# Side-chain swaps in an antibody Fv against a Sphingomonas DUF6894 protein

The target was a DUF6894 domain-containing protein from Sphingomonas.

Target sequence: MTHFLFHLHECGVVTEDEEGRDLPDFESARHHAEIAARAIICAELEDGDICLGCHIEIENRDTGERHIVAFRDVVRIVGE

Starting Fv, numbered sequentially along each chain: VH: QVQLVQSGAEVKKPGSSVKVSCKASGGKFTVYILSWVRQAPGQGLEYLGEVLPVFGNRNYNKKFKGRVTITADKSTSTAYMELSSLRSEDTAVYYCARSSSPAFVESWTIGYWGQGTMVTVSS VL: DVVMTQSPLSLPVTLGQPASISCRSSQSDSDSEGNSSLNWFQQRPGQSPRRLIYKVSNRSSGVPDRFSGSGSGTDFTLKISRVEAEDVGVYYCMQDLQGPITFGQGTKLEIK

The two are predicted to dock like this:
Amino acid sequence: MTHFLFHLHECGVVTEDEEGRDLPDFESARHHAEIAARAIICAELEDGDICLGCHIEIENRDTGERHIVAFRDVVRIVGE
Amino acid sequence: QVQLVQSGAEVKKPGSSVKVSCKASGGKFTVYILSWVRQAPGQGLEYLGEVLPVFGNRNYNKKFKGRVTITADKSTSTAYMELSSLRSEDTAVYYCARSSSPAFVESWTIGYWGQGTMVTVSS
Amino acid sequence: DVVMTQSPLSLPVTLGQPASISCRSSQSDSDSEGNSSLNWFQQRPGQSPRRLIYKVSNRSSGVPDRFSGSGSGTDFTLKISRVEAEDVGVYYCMQDLQGPITFGQGTKLEIK
């Protein structure tokens, strides 16, 4: 188990995760963040907005290592 | 900085309703759980319910069965708790509380508390 | 509903001495990942509650290191290594793993 923090970045506004969550590995943390990003996108669509420049920053609290899950990468726009 | 600022004290008659507001700041309002907890004079803490504004989910303590309604207004970052059919035993300080992590990280956590709103129910 | 039982309900302590508060849940406090979510709050006289400890043993920001939490399963403990005058108040445990959220009865800490 590794302790990960999940910070939401929205157009210059940061929602910091103060507590975090224990997950087995980074791939589990990445998957968790992808599900969260898609859920936020779905909820915001009711207001007519999609922030493709938004991301969730995954921080490994033990190592300080950080990874980005970009909202643009968790969805695919079809029919372009 | 997280801040939860509640509406002012209220004096109500039995059988009426009260609606307490809680304006939240610090972070994205819609992704945090907003909870309501009350404390009767000299007594312990009692959970009323909660809302997660982004998805609109609500949970209520069944003890209050239909008397409590919890809502959120995303445009004003404000949560509301309405308690109907008031009784003298509903006299209490009503607190709003917010999770310290976004709900997608953790559910059910109370991290920050408002200043409390005294509601007095008397004839 | 999960019943949270605190002991003692009244705790007079001499300044500088340790204090220990017990909390027992009527059901095991473990989620599907094996994590416990037991919380501790302090309420000073005339103030709103303040979270001290979350997830059994994690101190919230700004909480002095003289506060520590421990436990597992159904049995949890809050310890204060050296009680200071500012520690007077009522302490509550809370479980938030099973709905509805439930609190212990409170432990009133006083300086004797």

All structures and outcomes here were computed predictions, not measurements.

## Heavy F to G at 104 and E to L at 106; light N to T at 58

Together, these swaps decreased the binder's predicted affinity relative to the starting design, which served as the reference. They removed an aromatic ring and a negative charge from CDR-H3 and an amide from CDR-L2. Neither design could be placed reliably on the target, so no contact explained the loss.

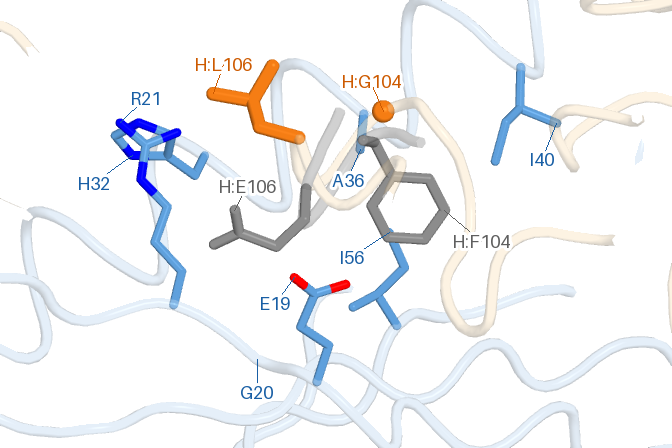
Heavy F to G at 104 and E to L at 106, old side chains gray and new orange, with target residues including R21, H32, A36 and I40 in blue. The close-ups each come from a single predicted structure, whose polar contacts are dashed; the text follows the consensus of the predictions, so the two can differ.

## Heavy K to Y at 28, F to W at 104 and E to H at 106

This combination weakened predicted binding and was dropped. Rings replaced charged side chains in CDR-H1 and CDR-H3, and the ring at heavy 104 grew larger. The pose was uncertain, and no single swap could be blamed.

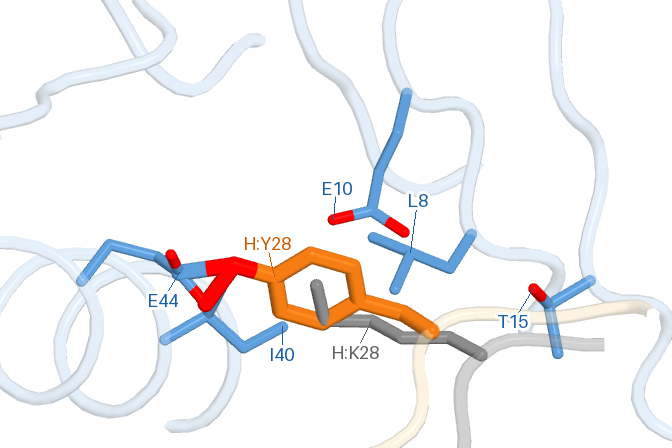
Heavy K to Y at 28, with target L8, E10 and E44.

## Heavy Y to D at 32

Predicted affinity was compromised by Y to D at heavy position 32, so tyrosine stayed. A short carboxylate replaced an aromatic side chain in CDR-H1. Added negative charge may have suited this acidic target poorly, although no dependable pose supported that inference.

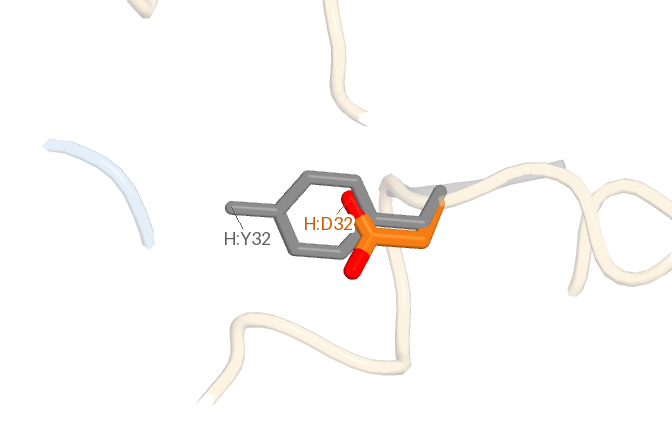
Heavy Y to D at 32, with the old binder laid onto the new pose and no target residue close enough to draw.

## Heavy V to R at 105

V to R at heavy position 105 did not appreciably alter predicted affinity and was not kept. Exchanging a small hydrophobic residue in CDR-H3 for a long, positive one left the binding geometry unresolved, despite the target's many acids.

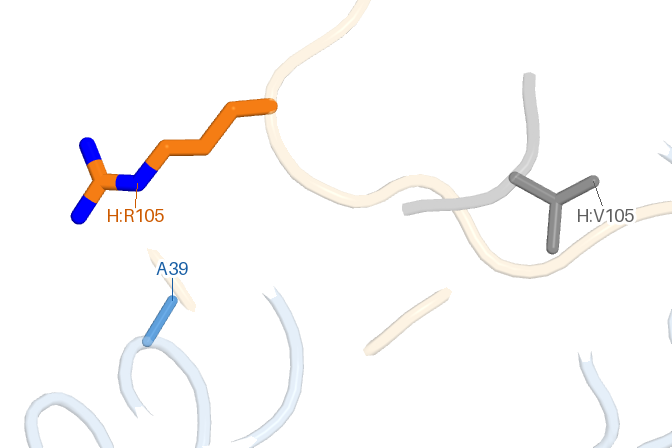
Heavy V to R at 105, with target A39 and the old binder laid onto the new pose.

## Heavy S to E at 100

S to E at heavy position 100 weakened modelled binding, and the reference stood. A small hydroxyl side chain in CDR-H3 became a longer acid. Either bulk or charge could have mattered, but the model was too uncertain to say.

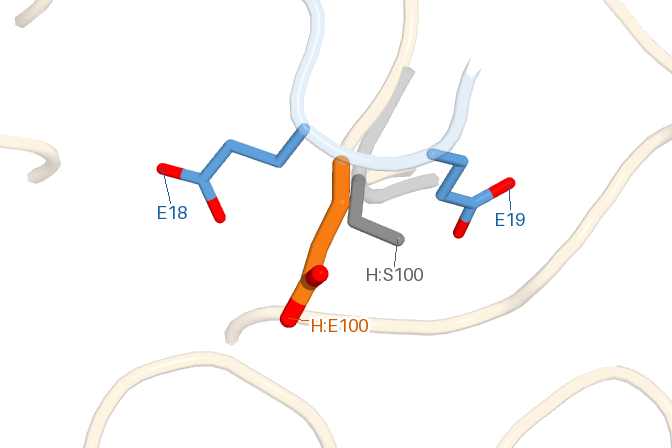
Heavy S to E at 100, with target E18 and E19.

## Heavy I to F at 33 and T to S at 109; light S to L at 30

Computed affinity was essentially unaltered by these swaps, and none was retained. They added hydrophobic bulk to CDR-H1 and CDR-L1 and trimmed a methyl group from CDR-H3, without settling the Fv on the target.

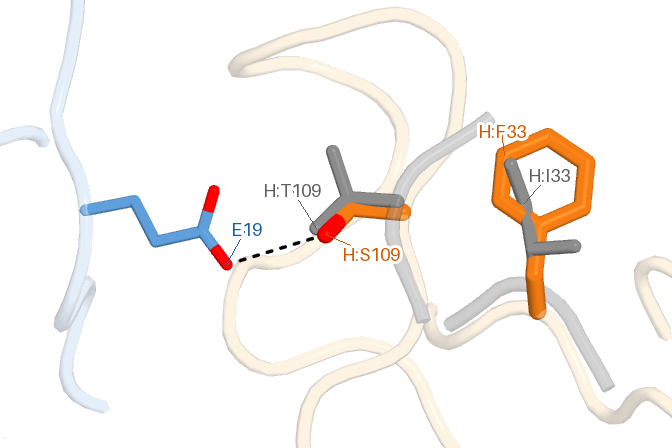
Heavy T to S at 109 and I to F at 33, with target E19.

## Heavy Y to R at 32

Y to R at heavy position 32 left the binder's expected affinity about the same, and the reference was unchanged. Arginine was tolerated where aspartate had not been, consistent with a penalty for negative charge, though the pose remained unreliable.

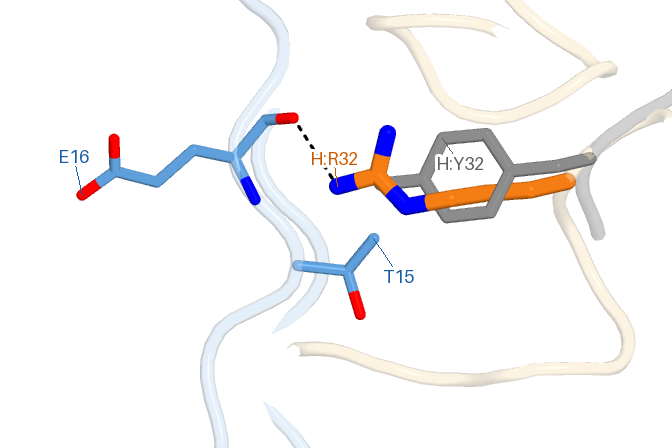
Heavy Y to R at 32, with target T15 and E16.

## Heavy S to K at 101, P to G at 102 and Y to N at 112

These CDR-H3 swaps weakened predicted binding and were discarded. They added a positive charge, exchanged rigid proline for flexible glycine and removed an aromatic ring. A looser loop was one possible cause, but there were no trustworthy contacts to check.

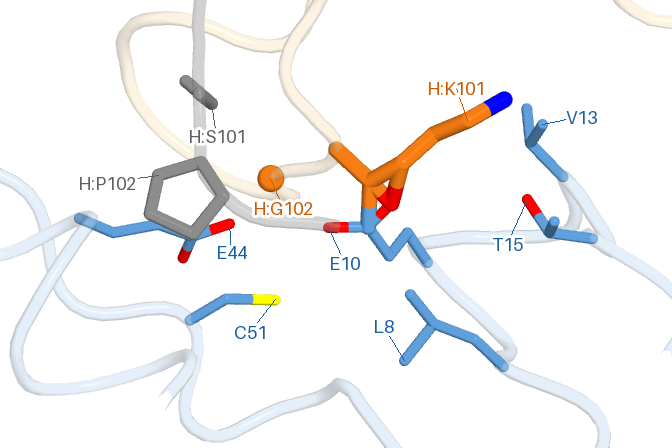
Heavy S to K at 101 and P to G at 102, with target L8, E10, T15 and E44 and the old binder laid onto the new pose.

## Heavy Y to L at 32 and F to L at 55; light Y to F at 54

Predicted affinity was roughly unaltered in this variant, which was not adopted. Leucines replaced rings in CDR-H1 and CDR-H2, and the light framework lost a hydroxyl. With neither complex well defined, the tie said little about those groups' roles at an interface.

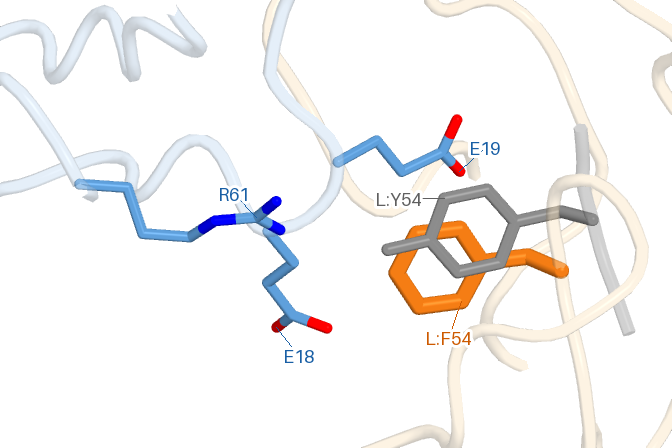
Light Y to F at 54, with target E18, E19 and R61.

## Heavy K to M at 28, S to R at 101 and E to L at 106

These swaps decreased the binder's computed affinity and were set aside. CDR-H1 lost a positive charge, while CDR-H3 gained one and shed an acid. No clear pose emerged, and a more positive net charge was evidently not enough.

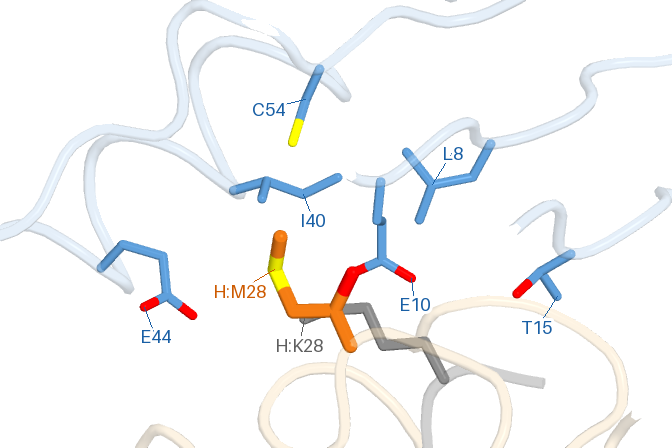
Heavy K to M at 28, with target L8, E10 and E44.

## Light Y to E at 54

Y to E at light position 54 weakened predicted binding, so this framework tyrosine stayed. Phenylalanine had been tolerated here alongside other swaps, suggesting that losing the ring or adding an acid was costly. The placement was too doubtful to distinguish the two.

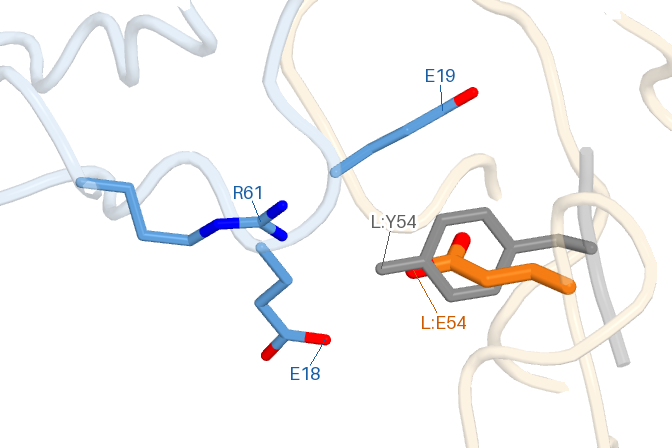
Light Y to E at 54, with target E18, E19 and R61.

## Heavy Y to Q at 32

Modelled affinity was effectively unaltered by Y to Q at heavy position 32, and the starting design remained the reference. The neutral amide, like arginine, avoided the penalty seen with aspartate but produced no convincing pose.

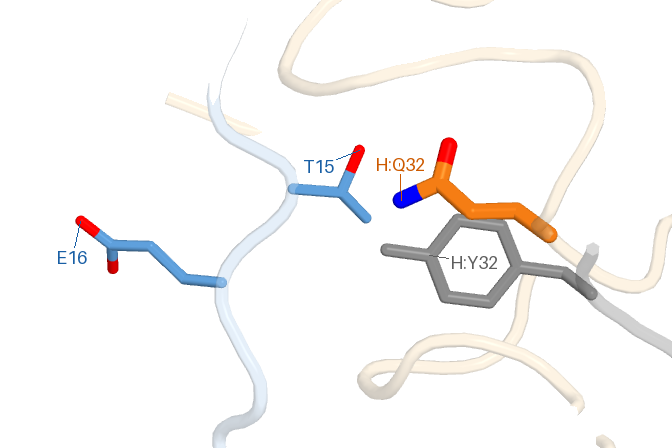
Heavy Y to Q at 32, with target T15 and E16.

## Heavy V to L at 54

V to L at heavy position 54 greatly increased predicted affinity, and this variant became the reference. With valine, the Fv had lacked a reliable placement. Now it adopted a defined pose, with heavy L54 in CDR-H2 resting against target I40 and A43.

Those residues lay about one helical turn apart and offered a small hydrophobic patch. Leucine has one more carbon than valine and branches farther from the backbone, so it plausibly reached a surface that valine could not cover. Because the swap was made alone, the gain could be assigned to it.

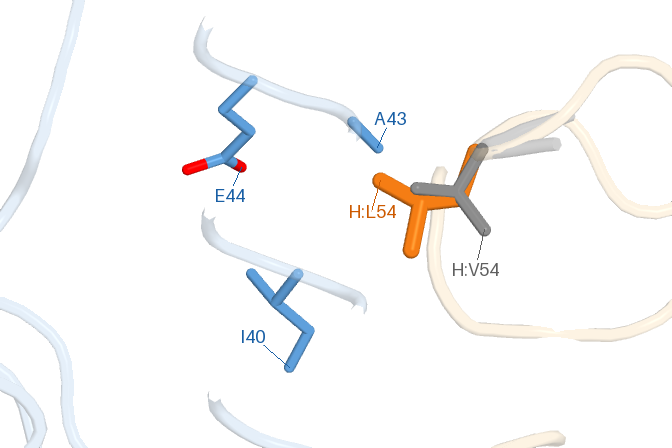
Heavy V to L at 54, with target I40, A43 and E44.

## Heavy G to K at 56 and S to A at 100; light D to N at 96

Together, these swaps improved predicted binding and joined heavy L54 in a new reference. Heavy G56 in CDR-H2 had made no stable target contact, whereas K56 formed a salt bridge with target E46. Heavy A100 preserved serine's packing against target E18 and E19 but gave up its hydrogen bond to E19. Light position 96, in CDR-L3, lost a negative charge and had no persistent contact before or after.

Elsewhere, target R21 changed salt-bridge partners from heavy E106 to light E33. Light N35 gained packing and a hydrogen bond to the backbone of target D22, while the backbone of heavy K28 lost its hydrogen bond to target T15. The new lysine bridge and a better charge match may have driven the gain, but no swap was tested separately.

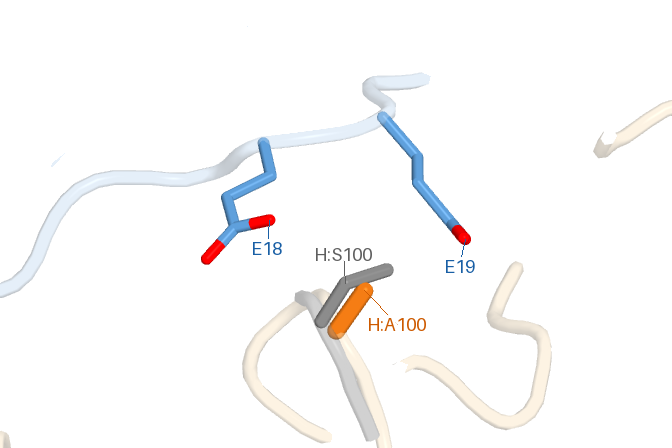
Heavy S to A at 100, with target E18 and E19.

## Heavy Y to L at 32

Predicted affinity was compromised by Y to L at heavy position 32, and tyrosine was retained. Both side chains lay against target T15, so the differences appeared elsewhere. The salt bridge from light E33 to target R21 disappeared, as did packing of heavy E106 on target H32 and heavy S107 on target R21. New contacts from heavy K28, V31 and S101 to target T15, L8 and D17, respectively, did not compensate.

The ring may have helped orient the Fv. Such a role could have gone unnoticed when leucine, arginine and glutamine were tried in designs without a settled pose.

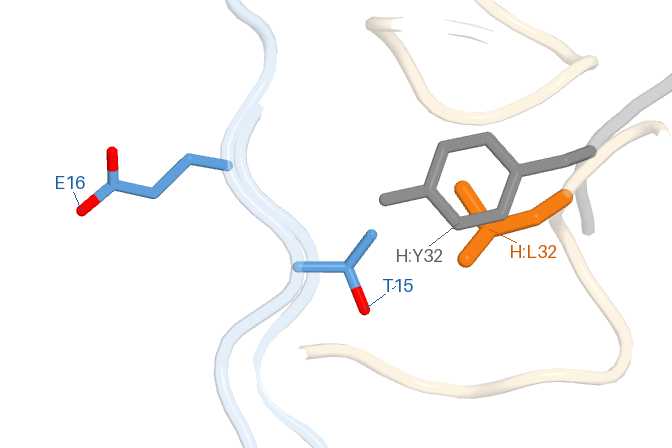
Heavy Y to L at 32, with target T15 and E16.

## Heavy A to R at 100, F to L at 104 and Y to N at 112

These CDR-H3 swaps sharply decreased predicted affinity and were rejected. Heavy R100 traded packing on target E18 for a salt bridge with it and still touched E19. Heavy L104 kept contact with target A36 and I40 but lost target L8 and a backbone hydrogen bond to target H32. Heavy N112 retained neither the hydrogen bond nor the packing that tyrosine had made with target E18.

Neighbouring heavy V105 also lost its packing on target D17 and G20 and its backbone hydrogen bond to target H32. The added salt bridge apparently could not offset this wider disruption, which might have arisen from the missing rings, the bulky arginine or both.

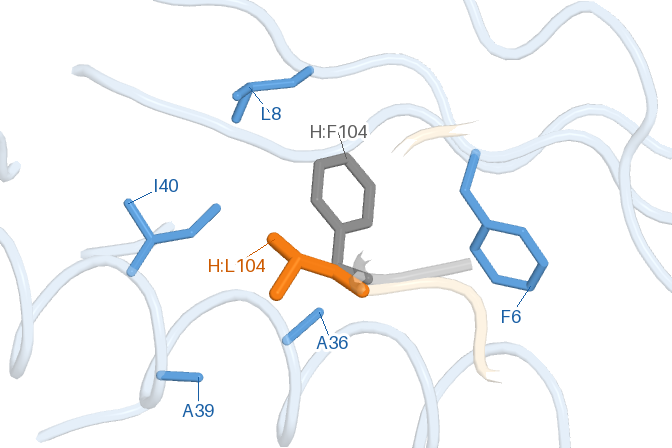
Heavy F to L at 104, with target F6, L8, A36, A39 and I40.

## Heavy F to L at 55, S to N at 101 and P to L at 102

This combination severely weakened modelled binding, and the reference stood. Beforehand, heavy F55 had covered target A39 and A43, heavy S101 had hydrogen-bonded to target D17 and the E19 backbone, and heavy P102 had rested on target D17. Afterwards, the Fv could no longer be placed with confidence. Reduced helix coverage or a reshaped CDR-H3 could have been responsible, but their effects were inseparable.

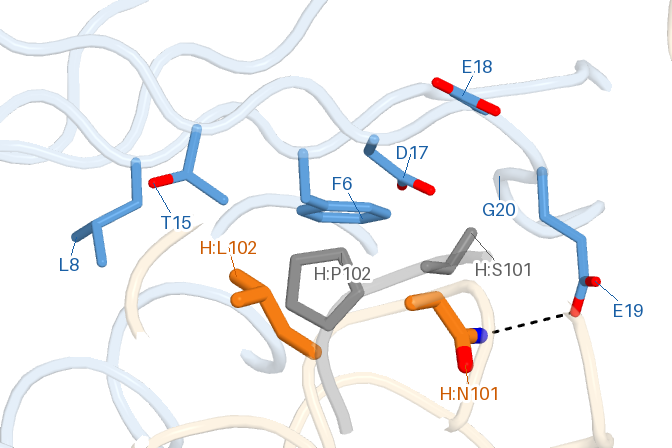
Heavy S to N at 101 and P to L at 102, with target T15, D17, E18 and E19.

## Light D to L at 29

Expected affinity was essentially unaltered by D to L at light position 29, which was not carried forward. Neither side chain at this CDR-L1 site engaged the target consistently, which probably explained the tolerance. Light K55 lost its packing on target E19 without evident cost.

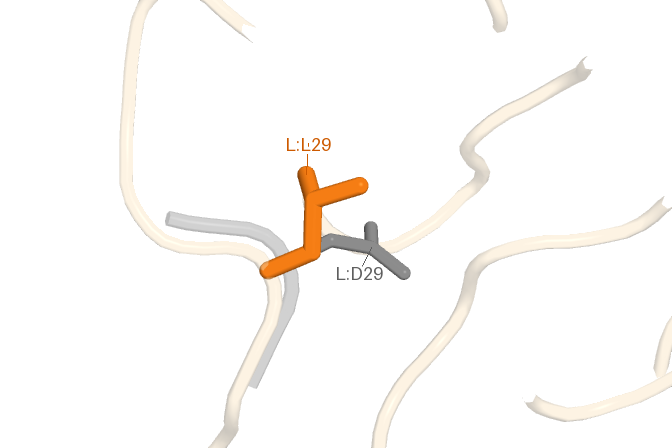
Light D to L at 29, with no target residue close enough to draw.

## The resulting design and the target's preferences

The best design carried heavy V to L at position 54, G to K at position 56 and S to A at position 100, with light D to N at position 96. Its predicted binding was far better than that of the start, and its interface was modelled with confidence.

Final sequence: VH: QVQLVQSGAEVKKPGSSVKVSCKASGGKFTVYILSWVRQAPGQGLEYLGEVLPLFKNRNYNKKFKGRVTITADKSTSTAYMELSSLRSEDTAVYYCARSASPAFVESWTIGYWGQGTMVTVSS VL: DVVMTQSPLSLPVTLGQPASISCRSSQSDSDSEGNSSLNWFQQRPGQSPRRLIYKVSNRSSGVPDRFSGSGSGTDFTLKISRVEAEDVGVYYCMQNLQGPITFGQGTKLEIK

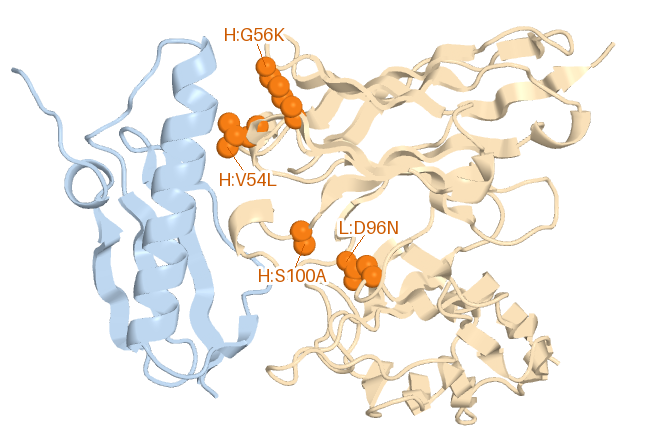
The whole final complex, with the target pale blue, the binder pale orange and side chains that differ from the start as orange spheres.

The predictions favored hydrophobic coverage of the target's helical face. Leucine at heavy 54, against target I40 and A43, had the clearest support. Aromatic heavy F55 and F104 extended that coverage to target A39, A36 and L8. Around this patch, the preferred model paired lysines with acids: heavy K28 with target E10 and E44, heavy K56 with target E46, and heavy K74 with target D47.

Along target D17 to D22, it combined close fit with polar contacts. Compact heavy A100, S101, P102 and V105 lay against this stretch, while heavy T109 and Y112 hydrogen-bonded to target E19 and E18, respectively. Basic light R51 and K55 and aromatic light Y54 also met target E19, and light E33 and N35 engaged target R21 and D22. Many of these roles rested on the model alone.

The predictions also favored keeping tyrosine at heavy 32 and avoiding acids at heavy 32, heavy 100 and light 54, although those acids were tried only before a pose emerged. Once the interface had formed, they most strongly disfavored combinations that removed contacting aromatic rings while enlarging the small residues at heavy 100 to 102.